Scientist: This site on a Rickettsiales deoxycytidylate deaminase mixes hydrophobic side chains, charged groups and exposed backbone. How does a 91-residue helical minibinder cover the greasy parts while satisfying the polar ones?

The target sequence is MTMAYLVATKSKDPSSKVGAVIVGPDHEVISTGYNGLPRGLLDTKERYSKPLKYSLINHAEENAILNCSRIGTSTKGCHLYVPWIPCSLCTKSIIQSGIIEVIYHENWPGNSCKESDWAKSIELSNQMLKEAKVNLRSYTGNIIPITGMYQGKYFDLY

The starting binder is HDDEDYSERLERRANERFIRKLERYIEYLRRQMDDPGKLERVDLELKQLLQVVQIIYINSDNEEFNRRLERAMERIRRLLARVRRLRRRNQ

Co-folded model of the target and the binder:
């Protein structure tokens, strides 16, 4: 989980920085991803701001899966570390990629937030993962002090 | 021009942020080597950290950032060699 938060520091999104790490069966890191614009798109303030960001910014977990496609590595049987519970759109990609486990971090501020637009997507994601037999669990190990960012605000992980 | 300047500042700041946190994590793992009971965990985390940095490196075309990543990877490899020597001594 610490490495997902390290990867998040590469995100150019000024409001939320999220990282993801895909780990193989032998504990090897096979891919990383962070939220941002697709490769080759010019970074502008407008594109990182509402309303365009919701259309243009790709999520960390999706970018991590697609990075495997770019480098020719399989995600089948792998474990995805991402601080938040994935939205329903990313959950489709997670299932289709053959990932068998998603590990989130219960201390991520958005996971305890009852925002209505997010809560509905999370409920559907939980149902989809359960039905597809993809394990969803909270990370319980130690994390070194790395500041995260949510909704334009930094937060401590401890 | 203004948008390109903004884009360059975002990339520079992101790269500095990553390097700063990466160096902090490497130093943390180096200090954990002083505890023989943690050497197996440190070995695993150093290997995984090297893989994370390698993935960031192959996806980057920024020469200055890539040179800093190369130095970090070299440091991680030296620490891996030392951790493995310490593990053999403690067996």

Colleague: It begins with its first helix running past target L6, T9, K10 and D43, and its second against target V29 to T32. Every structure and binding outcome here is computed, with nothing measured. Each step is compared with the running best, initially this design.

Scientist: What does D3R/L10P/R17D do to the binder?

Colleague: It is predicted to be deleterious and is dropped. Binder position 17 loses its hydrogen bonds to the backbone of target T9 and S11, while positions 3, 7 and 10 give up contacts around target L42 to T44. Proline may also distort the first helix.

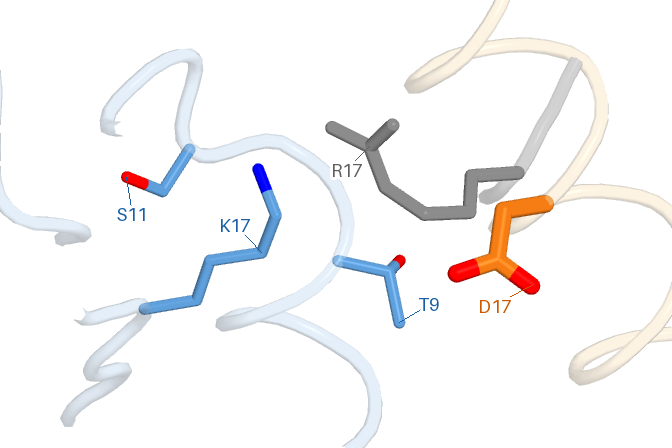
R17D beside target T9, S11 and K17, with the old side chain gray, the new one orange and target residues blue. Here and below, any dashes link polar atoms that lie close in one sampled model; the text goes by what most predictions agree on, which may be fewer bonds.

Scientist: And L22K/L44F/N59T?

Colleague: The prediction is strongly deleterious. Binder L22 packs on target L6 in the starting design, L44 grazes target H27, and N59 hydrogen-bonds to target R39 and N67. The variant cannot be placed reliably, so its contacts offer no explanation.

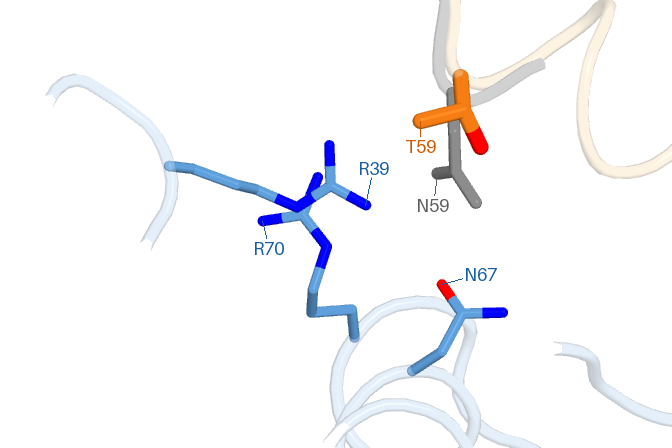
N59T near target R39, N67 and R70, with the variant overlaid on the earlier design's pose.

Scientist: What about D3G/R87M?

Colleague: That is predicted to be neutral, so the starting design stays. Glycine gives up binder D3's packing on target L42 and T44, suggesting that contact is dispensable. Position 87, in the third helix, has no lasting target contact either way.

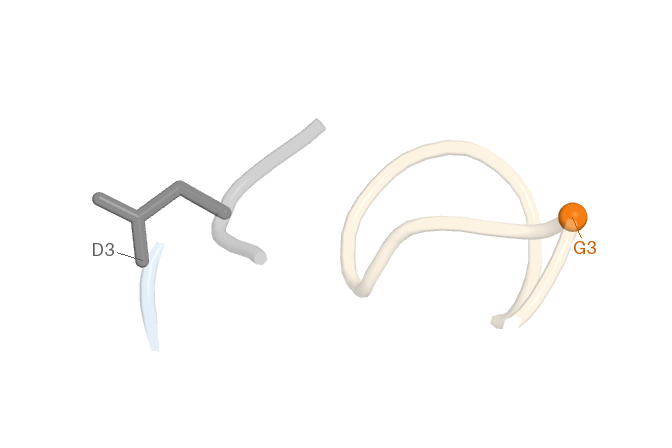
D3G, with the old binder overlaid on the new pose and no target residue near enough to draw.

Scientist: How does K21A/Q51D fare?

Colleague: It is predicted to be beneficial and becomes the running best. Alanine at binder 21 only brushes target L6 and T9, where lysine packs on T9. In the second helix, D51 keeps glutamine's hydrogen bond to the backbone of target V29 but leaves target E28. Binder R24 gains a bond to target P145's backbone. Shorter side chains may fit more easily, though neither mutation can take the credit alone.

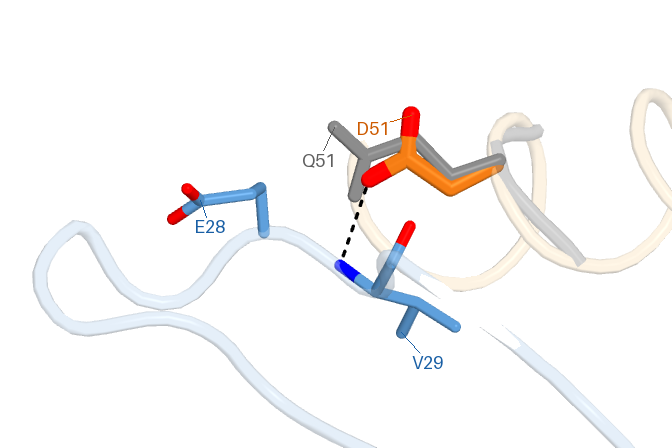
Q51D beside target E28 and V29.

Scientist: Suppose the second helix takes Q48V/D51V?

Colleague: That is predicted to be strongly deleterious. Binder Q48 and D51 hydrogen-bond to the backbone of target H27 and V29, respectively, and both bonds vanish. The valines still pack on target M3 and V29, but probably leave those backbone groups without partners.

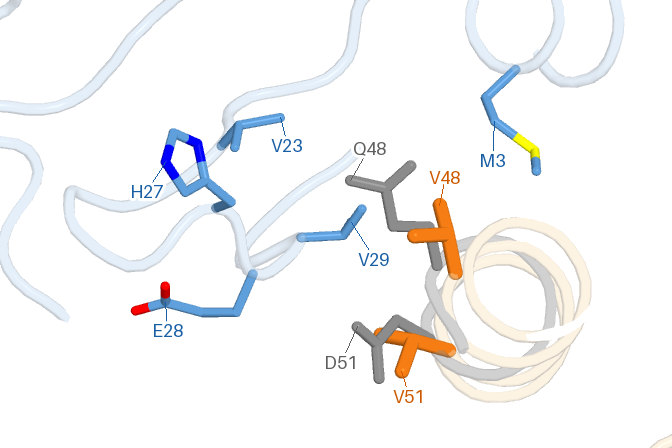
Q48V/D51V among target M3, V23, H27, E28 and V29.

Scientist: What happens with E11R/F18V/L44E?

Colleague: The predicted effect is strongly deleterious, even though binder E44 gains a hydrogen bond to target H27. Valine at binder 18 loses the ring's packing on target L6, and binder L22 loses that contact too. Binder R11 also puts positive charge near target K12. Both lost hydrophobic cover and repulsion could contribute.

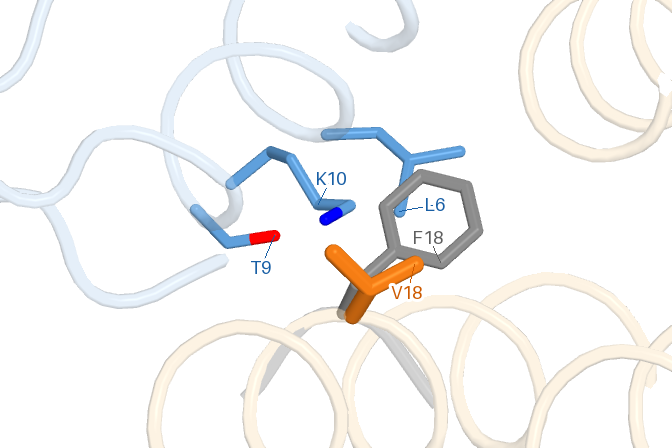
F18V with target L6, T9 and K10.

Scientist: And D3F/A14Y/R17E, all in the first helix?

Colleague: Together they are predicted to be deleterious. Binder F3 retains aspartate's contacts, and Y14 reaches beyond target K10 to hydrogen-bond with target K17. But binder E17 loses the bonds to the backbone of target T9 and S11. Arginine can donate to backbone carbonyls, which may matter more than its like charge with target K17.

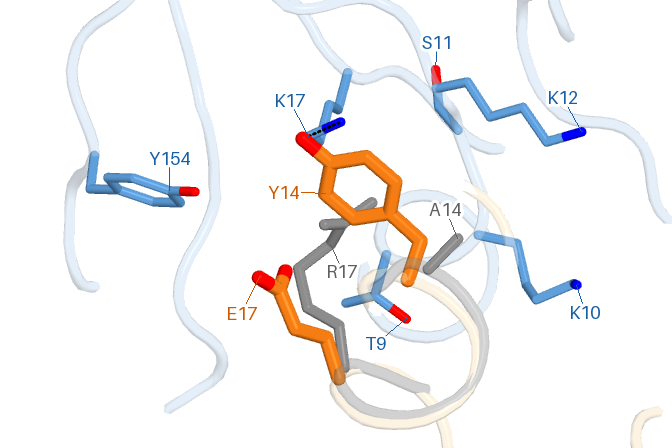
A14Y/R17E near target T9, K10, S11, K12, K17 and Y154.

Scientist: Where does Y6E/Y25I/I55L land?

Colleague: It is predicted to be neutral and is not kept. Binder E6 trades some of tyrosine's packing for a hydrogen bond to target K45's backbone. Binder I25 leaves target M3 but adds target L6 and I146, while L55 covers the same target stretch as isoleucine, V29 to T32.

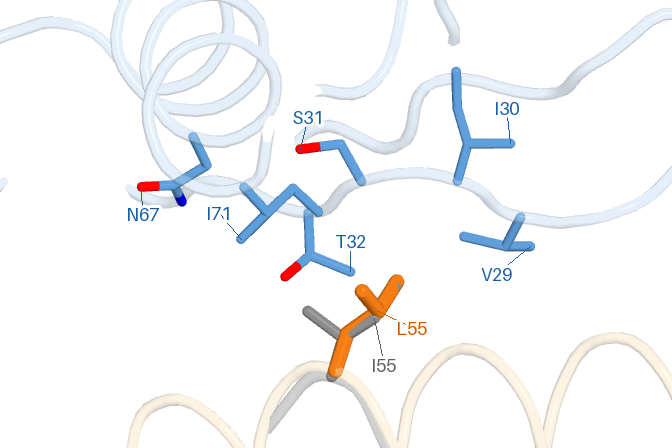
I55L with target V29 to T32, N67 and I71.

Scientist: What if I55L comes with I56F?

Colleague: Predicted neutral, leaving the running best unchanged. Binder I56 makes only glancing contact, whereas phenylalanine packs on target V7, K10 and Y34. Meanwhile binder L55 loses target I30 and T32, so gains and losses may cancel.

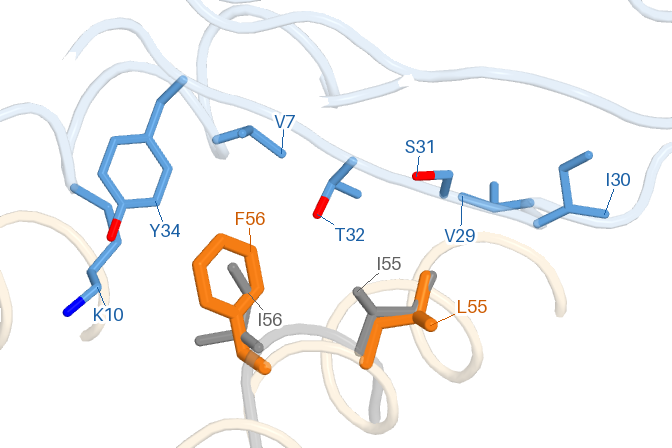
I55L/I56F with target V7, K10, V29 to T32 and Y34.

Scientist: How about two arginines, A21R/I56R?

Colleague: The pair is predicted to be deleterious. Binder R21 packs on target T9 and R56 hydrogen-bonds to target T32, but binder I55 loses its packing on T32 and R24 its bond to target P145. The long, charged side chains may disturb their neighbors' fit.

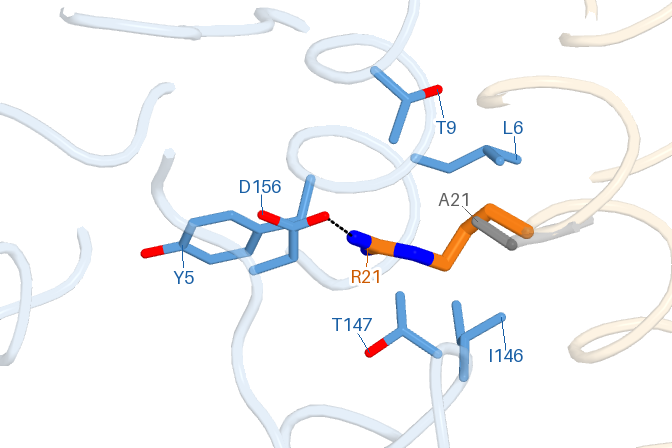
A21R near target Y5, L6, T9, I146, T147 and D156.

Scientist: What comes of L10Y/Y25N/L49V?

Colleague: A deleterious result is predicted. Binder position 10 loses target D43. Binder N25 keeps target I144 but loses T2 and M3, and although binder V49 packs on M3, Q48 no longer does. A small polar residue at 25 plausibly covers this hydrophobic patch poorly.

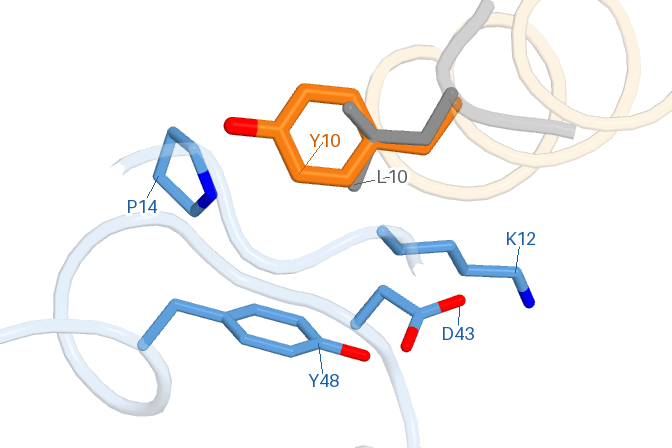
L10Y with target K12, P14, D43 and Y48.

Scientist: And D51M/N59S/F65W?

Colleague: This step is predicted to be deleterious. Methionine at binder 51 adds packing on target E28 but loses the backbone bond to target V29. Binder S59 loses the hydrogen bond to target R39, and W65 only skims target K10, on which phenylalanine packs. New salt bridges from binder E11 to target K10 and K12 apparently don't compensate.

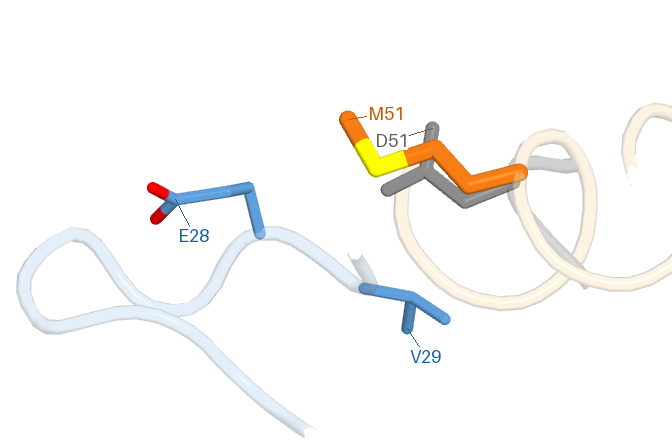
D51M beside target E28 and V29.

Scientist: What is the verdict on A14E/R17P/D51L?

Colleague: Strongly deleterious, according to the prediction. Binder E14 forms a salt bridge with target K17, but the bonds from binder 17 and 51 to the target backbone all disappear. That double loss, along with proline inside a helix, could account for the size of the drop.

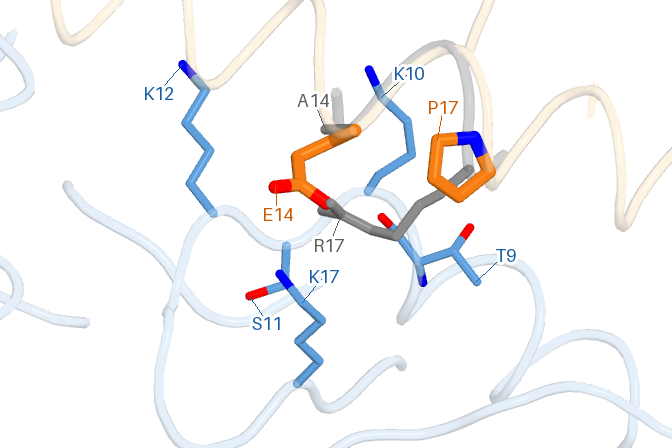
A14E/R17P near target T9, K10, S11, K12 and K17.

Scientist: How does L10V/A21D/L44T compare?

Colleague: It is predicted to be deleterious. Binder V10 no longer reaches target Y48, and T44 loses leucine's light touch on target H27. Binder D21 packs on target T9 and I146, placing charge against a hydrophobic residue. Valine and threonine also favor helices less than leucine, so several causes are possible.

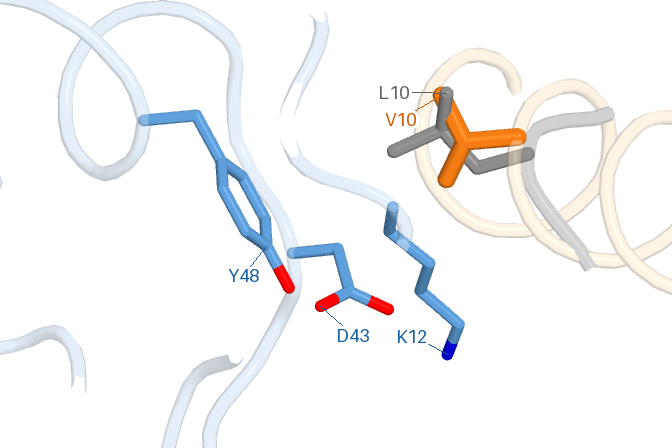
L10V with target K12, D43 and Y48.

Scientist: And Y6R/D51L?

Colleague: That combination is predicted to be deleterious. Binder R6 replaces packing on target D43 with a hydrogen bond to its backbone. Binder L51 loses the bond to target V29, and binder I55 stops packing there. Valine, methionine and leucine at 51 each accompany a decline, suggesting it needs a polar group, although none is tested alone.

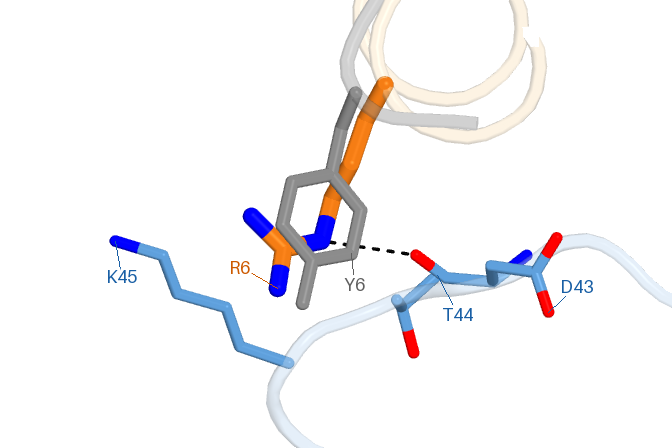
Y6R beside target D43, T44 and K45.

Scientist: What does L10M/Y25I/N59D give?

Colleague: It is predicted to be beneficial, and all three mutations enter the running best. Binder D59 turns a hydrogen bond with target R39 into a salt bridge. Binder I25 packs on target T2, L6, I144 and I146, while binder L29 gains I144. Binder M10 keeps only target K12, losing D43 and Y48. Charge pairing is a plausible contributor, particularly as Y25I also appears in a neutral step, but it isn't isolated.

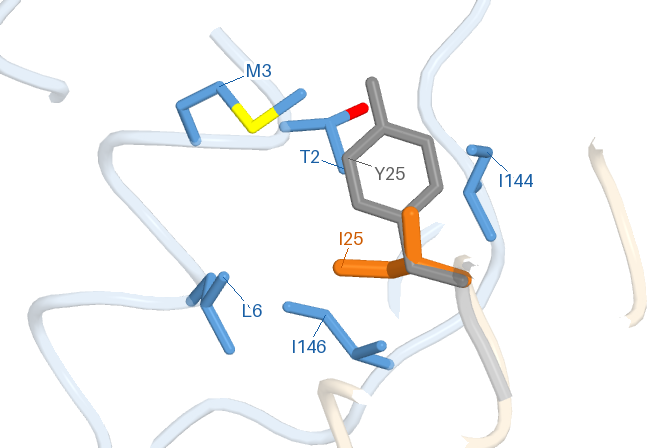
Y25I among target T2, M3, L6, I144 and I146.

Scientist: On that background, what about L22A/Y28H/R41W?

Colleague: The prediction is beneficial, making this the new running best. Binder R41 only grazes target Y139, whereas tryptophan packs on target N142 and I144. Binder H28 keeps tyrosine's contact with I144, and A22 largely withdraws from target L6. The broad indole ring may help cover the loop around I144, though the three effects can't be separated.

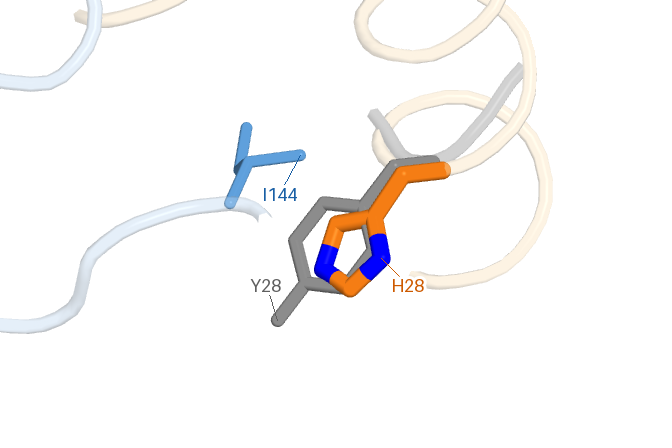
Y28H beside target I144.

Scientist: And Y6E/I55L now?

Colleague: It is predicted to be neutral, so neither mutation is kept. Binder E6 again swaps packing on target D43 and K45 for a bond to K45's backbone, and L55 adds target I30 to isoleucine's contacts. Both positions seem to tolerate these exchanges.

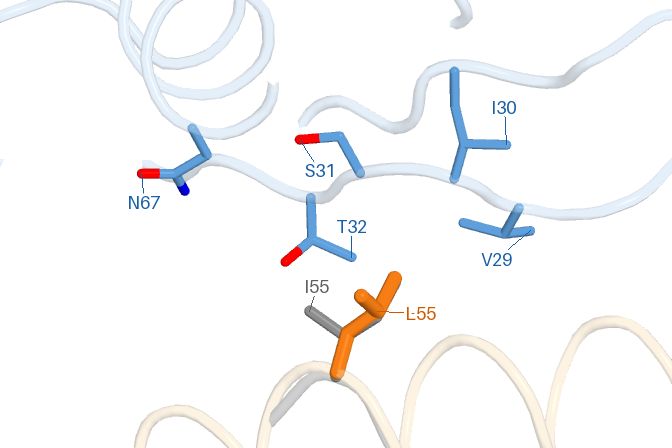
I55L with target V29 to T32 and N67.

Scientist: Which design is best overall?

Colleague: The one combining K21A/Q51D, L10M/Y25I/N59D and L22A/Y28H/R41W. It is predicted to be far better than the start, with a confidently modelled interface.

Its sequence is HDDEDYSERMERRANERFIRAAERIIEHLRRQMDDPGKLEWVDLELKQLLDVVQIIYIDSDNEEFNRRLERAMERIRRLLARVRRLRRRNQ

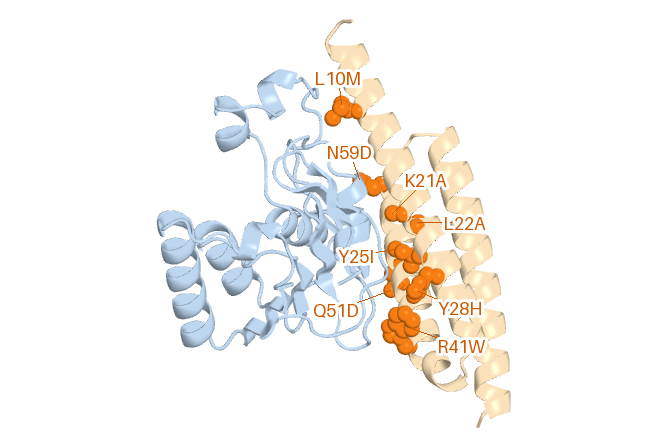
The whole final complex, with the target pale blue, the binder pale orange and side chains that differ from the start as orange spheres.

Scientist: So what does this target want from a binder?

Colleague: The predictions favor polar side chains facing its exposed backbone: binder R17 for target T9 and S11, Q48 for target H27, and D51 for target V29. They also favor binder D59 opposite target R39.

Between these, they favor nonpolar cover: binder F18 on target L6 and K10, V52 and isoleucine or leucine at 55 along target V29 to T32, and I25, L29 and W41 around target I144. Alanine suits binder 21, while positions 3 and 6 have some freedom.

Because the mutations come in groups, these preferences are inferences. The predictions argue against proline in the first helix, acids at binder 17, hydrophobic replacements at 48 and 51, and shrinking F18. Above all, they disfavor giving up a hydrogen bond to the target's backbone for extra packing or a salt bridge nearby.